# Antibody Fv design against archaeal hydrogenase maturation factor HypA

Target sequence: MIHELQIASNLMQAVLEAAAGYDGVKKVEEVHLSIGRLTFVGEEQLRFCWQAVTEERELLKGSKLVISEEEVKVKCTSCGYQGDLEVKEDPLYHYMLPAFACPGCGSKVEIESGMGIMVRNVKLMVEDPEDDGDG

Starting heavy and light chains, each numbered sequentially: VH: EVQLVESGGDLVKPGGSLKLSCAASGFTFRRFHMSWVRQTPDKRLEWVATISMLDGSTYYPDSVKGRFTISRDNAKNTLYLQMSSLKSEDSAMYYCARMPVPQRDDPPYWGQGTLVTVSA VL: DIVMTQSPSSLTVTAGEKVTMSCTSSQSLNLFGLGRNYLTWYQQKPGQPPKVLIYWASTRASGVPDRFTGSGSGTDFTLTISSVQAEDLAVYYCQNIRIDSGTFGGGTKLELK

Structure prediction before any mutation:
């Protein structure tokens, strides 16, 4: 099962639910995502899956994912380090999380960012309820 | 006051068909996702169908997919459930439900139910 | 379909005790930082239809006493009754309320000693 396909399907439903709060939505044009590096999401694979799951939904057909990467930020409660952590790629990373050690002292760190997938905003086209001639 | 009033429940034979209706009032019907849920005689609650307010997309569990069709008429403020190829395990109290929407404060709401009995 | 699992299947407690029951989903009900957990708790008293107790995992419905608290996020949710009353004798159900799935847990029956 493709991890990105499941993410794309769930994202489609979340975007539809968010759009339900607005009256007169005609189309979703763009979905702006922040994707944490620790999610192991392939950006190109996600875009492909997004096109596939949205193709038969007129509200979403032709919409684009605008993706930004969320950096890994950590906090070490032992020495007070707070900052970046370089994520080393391992051939087995798809089913194992990397070990996380403080670059300053080697102690266990707490992850503050880099593990989420967040919708930052959605660009919508809404139907104008009045004919103002803007065309 | 929000009201959901189901009707159309009846006694039917296996293999038969039945159409349920749900009359909605007291809220802007077209702005809500709507669903049917049921409670079987052994008190299990089961989701039956959902219809989106956005584009009319419909969703079903595998147990009823291909046999049941949810639909809505926004001009009449009415939700429908067309049931076909009915089985004894479809016997239940069927409820019409208004689903909450994430960016609004409207709570979910259930109707009073309509009884469907499938028996030889 | 998203599988909803409730535990325990039944509880027997003394009035005034704190009660906690669990609901777990096979997929996350917190969709992409949109601020909501797609979970509803219901209370069904004997001979009555189910009543909405808590929606969005933690928002009490109108008229629900403060002793009822919903908590949790993602896949793990908890209903807590801080001091059980005799009127709380019921079966409690959770439901995934995502638009593409509306599956229920099997229920937790609350009984008083």
């Amino acid at each position: 099962m493709i991890h990105e396909l499941q993410i794309a399907s769930n994202l489609m439903q979340a975007v539809l639910e968010a759009a339900a709060g607005y009256d007169g939505v005609k189309k979703v044009e763009e979905v702006h995502l922040s994707i944490g590096r620790l999610t192991f999401v392939g950006e190109e694979q996600l875009r492909f899956c997004w096109q596939a799951v949205t193709e038969e939904r007129e509200l979403l057909k032709g919409s684009k994912l605008v993706i930004s990467e969320e950096e890994v930020k950590v906090k070490c409660t032992s020495c007070g380090y707070q900052g970046d952590l370089e994520v080393k790629e391992d051939p087995l990373y798809h089913y194992m999380l990397p070990a996380f050690a403080c670059p300053g002292c080697g102690s266990k760190v707490e992850i503050e960012s880099g593990m989420g997938i967040m919708v930052r905003n959605v660009k919508l086209m809404v139907e104008d309820p009045e004919d103002d001639g803007d065309g | 006051e929000v009201q959901l009033v189901e009707s159309g429940g009846d006694l039917v034979k296996p293999g038969g068909s039945l159409k349920l209706s749900c009359a909605a009032s007291g809220f802007t019907f077209r702005r809500f996702h709507m669903s049917w849920v049921r409670q079987t005689p052994d008190k299990r609650l089961e989701w039956v169908a959902t219809i989106s307010m956005l584009d009319g997309s419909t969703y079903y569990p595998d147990s009823v997919k291909g046999r049941f069709t949810i639909s809505r008429d926004n001009a009449k403020n009415t939700l429908y459930l067309q049931m076909s190829s009915l089985k004894s395990e479809d016997s239940a109290m069927y409820y019409c439900a208004r689903m909450p929407v994430p960016q609004r404060d409207d709570p979910p709401y259930w109707g009073q139910g309509t009884l469907v009995t499938v028996s030889a | 379909d998203i599988v909803m699992t409730q535990s325990p299947s039944s509880l027997t407690v003394t009035a005034g005790e704190k009660v906690t029951m669990s609901c777990t989903s096979s997929q996350s009900l917190n969709l992409f930082g949109l601020g909501r957990n797609y979970l509803t708790w219901y209370q069904q008293k004997p001979g009555q239809p189910p009543k909405v107790l808590i929606y969005w995992a933690s928002t009490r419905a109108s008229g629900v006493p403060d002793r009822f608290t919903g908590s949790g996020s993602g896949t793990d949710f908890t209903l807590t009754i801080s001091s059980v009353q005799a009127e709380d004798l019921a079966v409690y159900y959770c439901q995934n309320i995502r638009i593409d799935s509306g599956t229920f847990g099997g229920g937790t029956k609350l009984e008083l000693k």

The structures and effects described here come from a structural model, so they are plausible predictions that have not been checked by experiment.

## Light F32H

Light F32H is expected to leave affinity about the same. In CDR-L1, light Phe32 lies against target Ile7, Asn10, Leu11, Ala14 and Ile117, with a backbone hydrogen bond to Val119. Histidine keeps only Asn10 and Ile117 but hydrogen-bonds to the Ile117 backbone, which may offset the lost packing. The starting design remains the current lead.

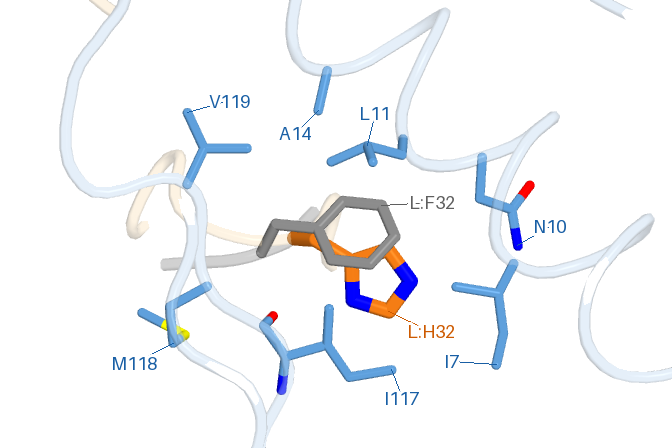
Light F32H near target Ile7, Asn10, Leu11 and Ile117, with the old side chain gray, the new one orange and target residues blue. The close-ups each come from a single predicted structure, whose polar contacts are dashed; the text goes by what most predictions agree on, which may be fewer bonds.

## Heavy L54I + light G33N

This pair makes no appreciable difference to predicted affinity. In CDR-H2, heavy Ile54 retains leucine's contacts with target Leu16 and Ala20 but loses Ala19. Light Asn33 rests against target Met118, which glycine only grazed. Neither edit is kept.

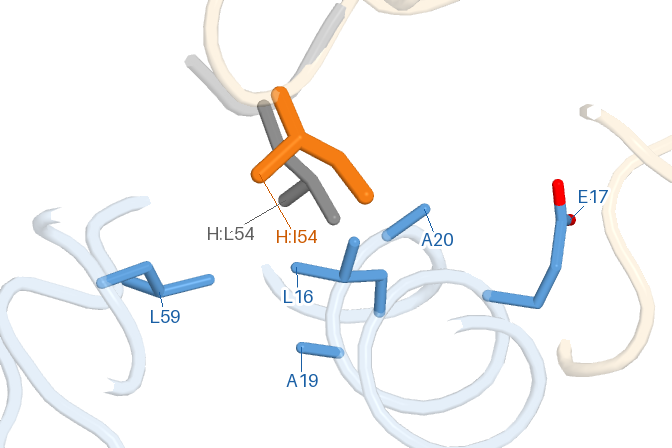
Heavy L54I beside target Leu16, Ala19 and Ala20.

## Heavy Q103N

With heavy Q103N, affinity is expected to hold steady. Shortening this CDR-H3 side chain removes its packing against target Ala18, so that contact probably contributes little. Glutamine stays.

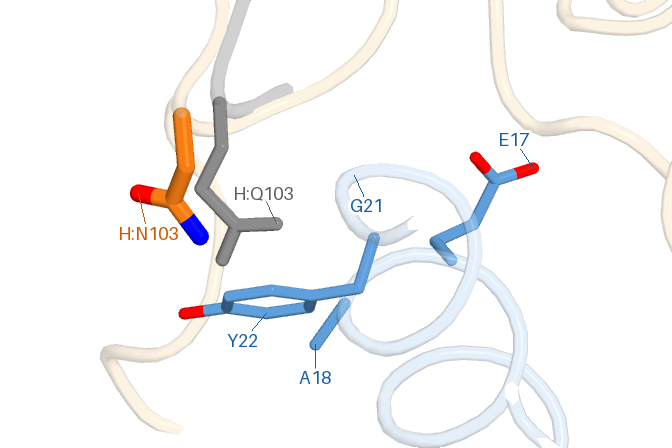
Heavy Q103N near target Glu17, Ala18 and Gly21.

## Heavy R31E + L54E

Together, these edits are expected to reduce affinity, and the model cannot place the candidate reliably. Previously, heavy Arg31 in CDR-H1 lay against target Asp23, and heavy Leu54 covered target Leu16, Ala19 and Ala20. One new carboxylate would face another acid, and the other a nonpolar surface. Either could be responsible.

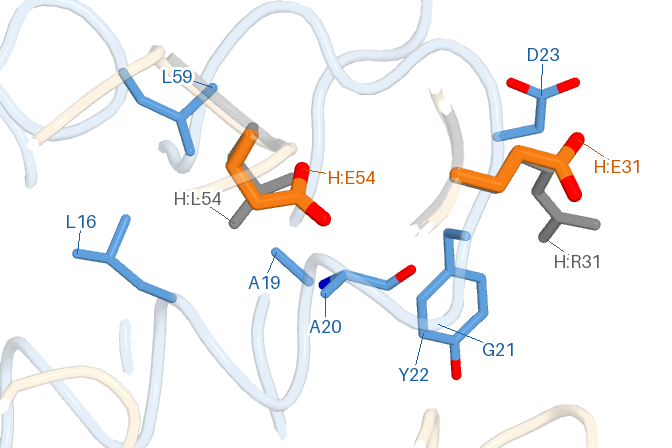
Heavy R31E + L54E laid onto the earlier design's pose, near target Leu16, Ala20 and Asp23.

## Heavy P102F + light R98L

Predicted affinity falls with this combination, again without a trustworthy pose. In the current lead, heavy Pro102 touches target Glu17, and light Arg98 in CDR-L3 hydrogen-bonds to target Asn10. Phenylalanine might crowd or reshape CDR-H3, while leucine cannot make that side-chain bond, but this candidate cannot separate the two effects.

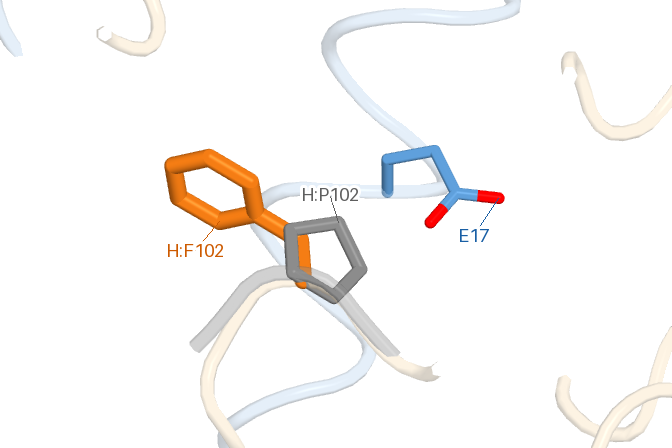
Heavy P102F beside target Glu17.

## Heavy H33L

Heavy H33L is expected to be roughly neutral for affinity. The histidine's hydrogen bond to target Glu17 disappears, and leucine finds no stable partner. Light Arg98 also loses its bond to target Asn10, and light Asp100 ends up near the like-charged target Glu17. The contacts do not explain this tolerance, and histidine is retained.

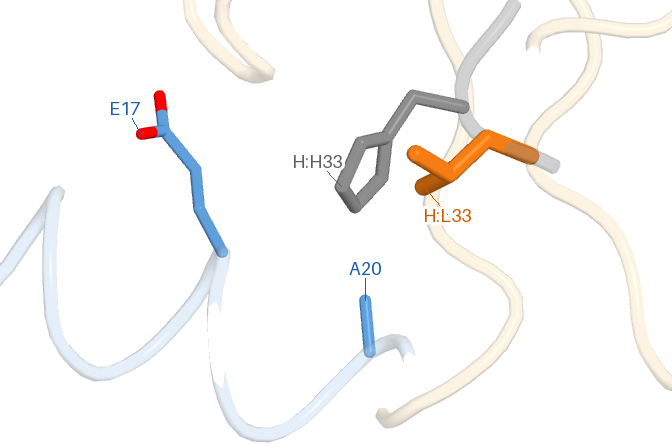
Heavy H33L near target Glu17 and Ala20.

## Heavy L54P + light G33Y

These two edits are expected to enhance affinity, and the candidate becomes the current lead. Heavy Pro54 gives up target Leu16, keeps Ala19 and Ala20, and reaches Val25 and Leu59. Light Tyr33 packs against target Ala18 and Val119, where glycine offered almost nothing. Heavy Gln103 and Arg104 gain hydrogen bonds to the target backbone at Ala18 and Gly21, although heavy Met53 and Val101 leave target Ala20 and heavy Tyr59 loses its bond to target Gln13. Better coverage of nonpolar surface is a plausible reason, but the credit belongs to the pair.

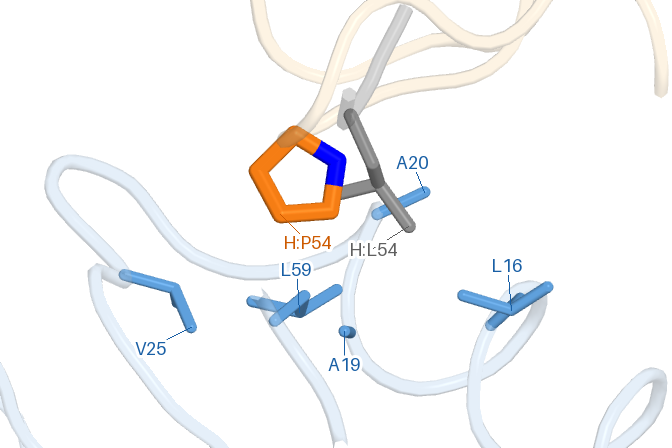
Heavy L54P among target Ala19, Ala20, Val25 and Leu59.

## Light Y33G + D100G

The two glycines are expected to reduce affinity. Light position 33 loses its packing on target Ala18 and Val119, light position 100 no longer touches target Gln13, and heavy Gln103 loses its bond to the target backbone at Ala18. Light Phe32 and Leu34 pick up target Ala14, apparently too little to compensate. Both side chains stay in the current lead.

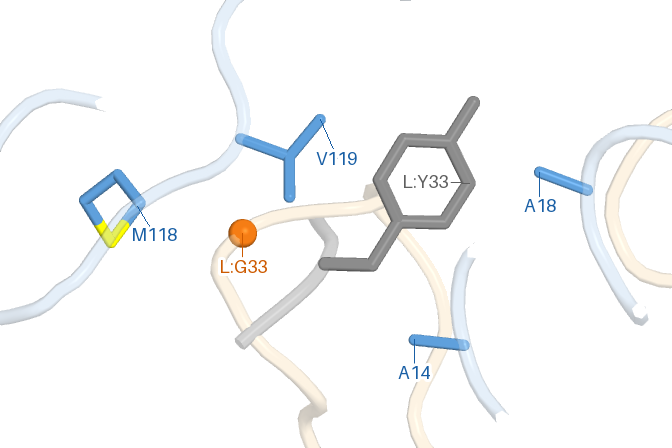
Light Y33G near target Ala18, Met118 and Val119.

## Heavy S52Y

Heavy S52Y is expected to enhance affinity and is carried forward. This CDR-H2 serine had no consistent contact. Tyrosine packs against target Leu16 and Leu59 and hydrogen-bonds to the Leu16 backbone, so it likely helps by covering nonpolar surface while satisfying a polar group. Heavy Met53 regains target Ala20 and light Tyr33 reaches target Ala14, while heavy Arg104 loses its bond to target Gly21.

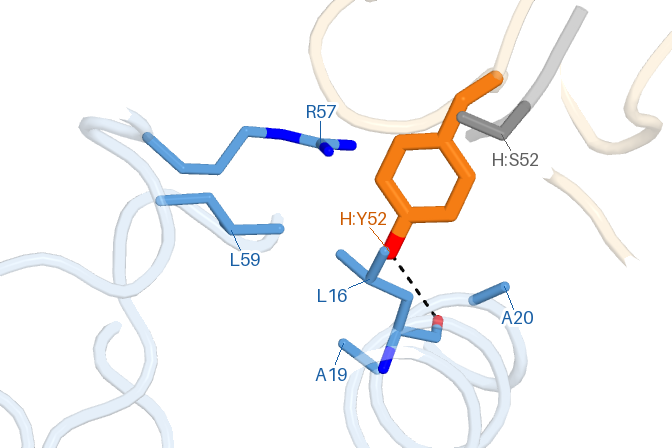
Heavy S52Y beside target Leu16 and Leu59.

## Heavy R31Y

A large reduction in affinity is expected from heavy R31Y. In the current lead, heavy Arg31 both packs against target Asp23 and forms a salt bridge with it. Tyrosine preserves only the packing, which points to the charge as the valuable part.

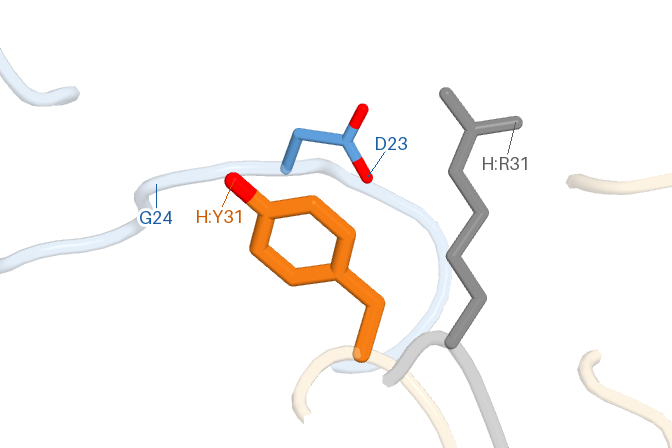
Heavy R31Y near target Asp23 and Gly24.

## Heavy R31H + light Y38F

This candidate is also expected to reduce affinity. Heavy His31 touches and hydrogen-bonds to target Asp23, but histidine is usually uncharged and the salt bridge is gone. Light Phe38 packs on target Glu17 as tyrosine did, while light Tyr33 loses contact with that glutamate. The missing salt bridge fits the previous result, though the light edit may contribute.

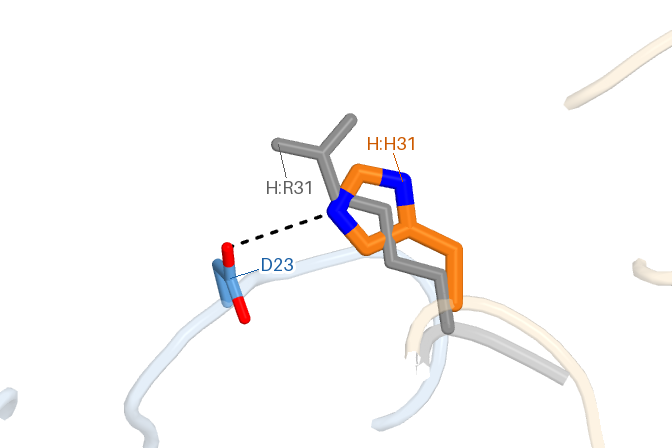
Heavy R31H beside target Asp23.

## Light Y38W

Predicted affinity barely moves with light Y38W. Tryptophan extends the packing from target Glu17 to Gln13 and Ala14, and hydrogen-bonds to Glu17. Among the accompanying shifts, light Phe32 loses target Ile7 and heavy Gln103 loses a bond to the target backbone at Glu17. Gains and losses may cancel, and tyrosine stays.

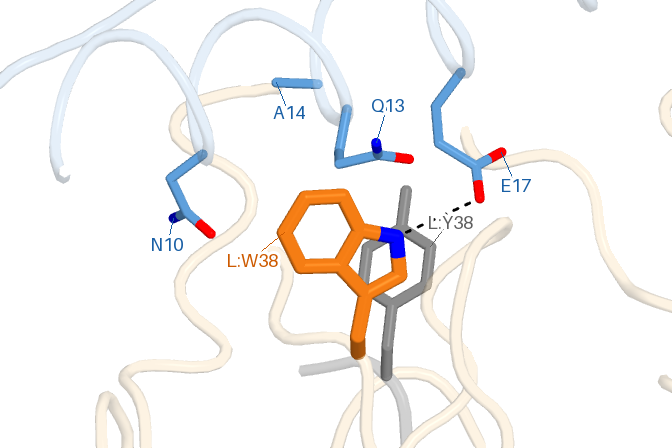
Light Y38W beside target Gln13, Ala14 and Glu17.

## Light F32K + D100H

This pair is expected to reduce affinity sharply, and no dependable pose emerges. Lysine would bring a charge to the largely hydrophobic patch of target Ile7, Leu11 and Ile117 that light Phe32 occupied. Histidine replaces light Asp100, which hydrogen-bonded to target Gln13. Either change could be costly.

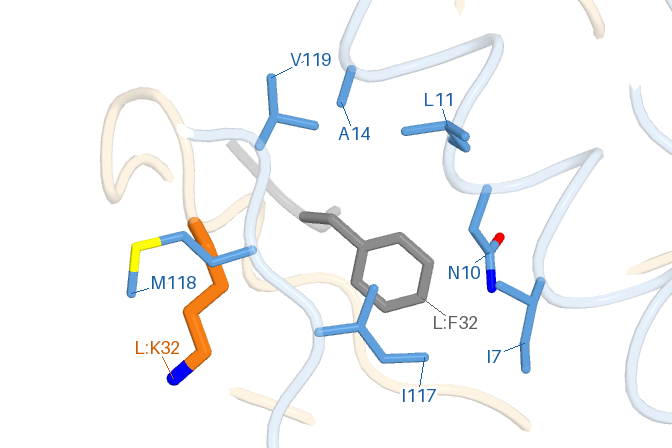
Light F32K near target Ile7, Leu11, Ile117 and Val119.

## Light F32W

Light F32W is expected to enhance affinity, giving a new current lead. Tryptophan keeps the same target partners, Ile7, Asn10, Leu11 and Ile117, along with the backbone bond to Val119. Nearby, light Leu31 moves from target Gln13 to Glu17, and light Arg98 settles against target Gln13. The larger ring may fill the patch more completely, although the contacts alone do not establish this.

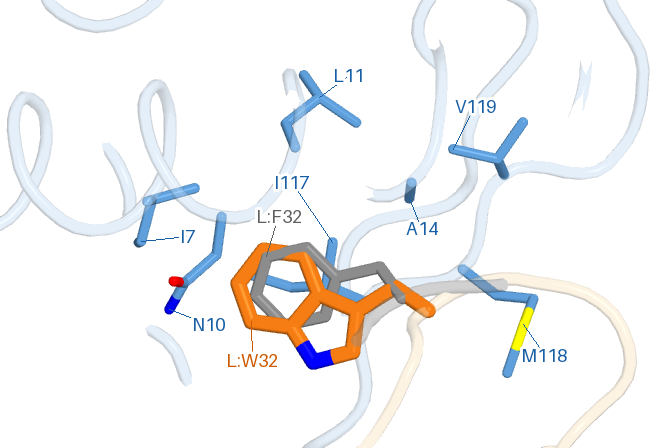
Light F32W among target Ile7, Asn10, Leu11 and Ile117.

## Heavy R30Y + light Y33I

Affinity is expected to drop substantially with these edits. Heavy Arg30 forms the other salt bridge to target Asp23, which tyrosine only brushes. Light Ile33 contacts target Ala14, Glu17 and Ala18 but no longer reaches Val119. Losing the charge echoes heavy R31Y, though the lost aromatic packing could matter too.

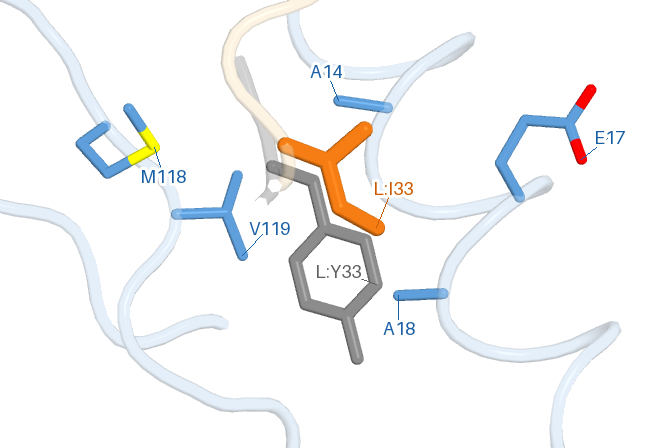
Light Y33I near target Ala14, Glu17, Ala18 and Val119.

## Light R98L

On its own, light R98L is expected to reduce affinity greatly. Arginine packs against target Gln13, while leucine hardly reaches it. Light Leu31 shifts back from target Glu17 to Gln13, and the light Ile99 backbone gains a bond to target Gln13. These modest changes do not account for so large a loss. Arginine's length or charge may support the surrounding loops, and its removal may also have hurt the earlier pair with heavy P102F.

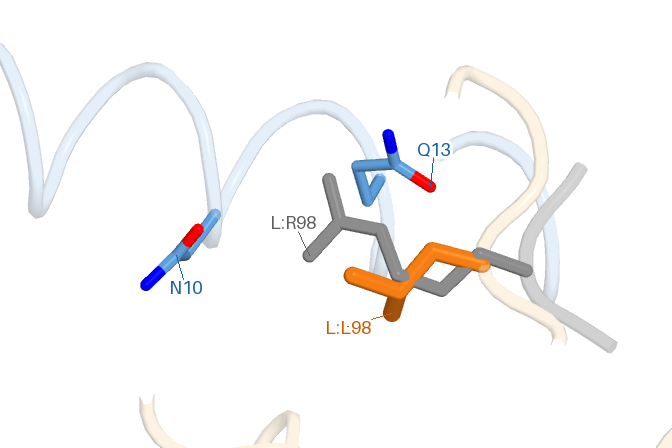
Light R98L near target Asn10 and Gln13.

## Heavy M53R

No clear change in affinity is expected from heavy M53R. Arginine exchanges methionine's packing on target Ala20 for hydrogen bonds to the Ala20 and Tyr22 backbone and a salt bridge to Asp23. With heavy Arg30 and Arg31 already there, another positive charge may add little. Methionine is retained.

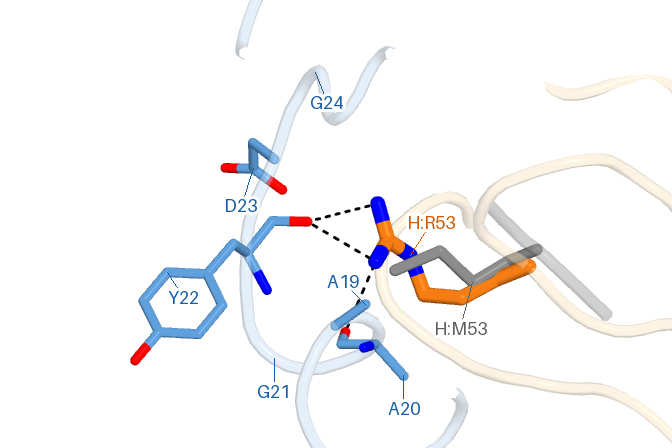
Heavy M53R near target Ala20, Tyr22 and Asp23.

## The final design

The best design is the light F32W candidate, which carries heavy S52Y + L54P and light F32W + G33Y. It is expected to bind much more strongly than the start, and its interface is modelled with confidence.

Final sequences: VH: EVQLVESGGDLVKPGGSLKLSCAASGFTFRRFHMSWVRQTPDKRLEWVATIYMPDGSTYYPDSVKGRFTISRDNAKNTLYLQMSSLKSEDSAMYYCARMPVPQRDDPPYWGQGTLVTVSA VL: DIVMTQSPSSLTVTAGEKVTMSCTSSQSLNLWYLGRNYLTWYQQKPGQPPKVLIYWASTRASGVPDRFTGSGSGTDFTLTISSVQAEDLAVYYCQNIRIDSGTFGGGTKLELK

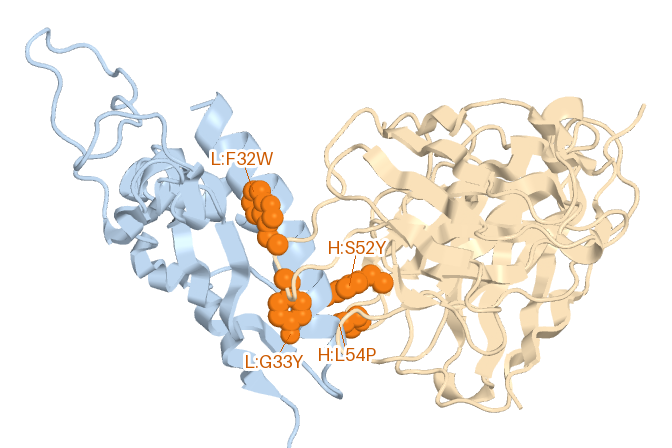
The final complex, with the target pale blue, the binder pale orange and side chains that differ from the start as orange spheres.

## What HypA wants from a binder

The predictions favor aromatic side chains on the nonpolar surfaces flanking the target helix that runs through Ala14 and Ala20. Light position 32 does best with tryptophan against target Ile7, Leu11 and Ile117, while its backbone pairs with Val119. Heavy position 52 favors tyrosine against target Leu16 and Leu59. Light Tyr33 over target Ala18 and Val119 and heavy Pro54 by target Ala20 are favored as a pair.

The polar contacts call for conservation. Target Asp23 favors arginine at heavy position 31 and probably at 30, and light position 98 favors arginine beside target Gln13. Light Asp100 also bonds to Gln13, but was only ever changed alongside another residue. Heavy Asp55, Ser57 and Tyr59 engage target Arg57 and remain untested.

The predictions argue against removing those arginines and, less certainly, against placing an acid opposite Asp23 or a charge on the hydrophobic patches. Extra contacts alone are not enough, since light Trp38 and heavy Arg53 both make new ones without an expected gain in affinity.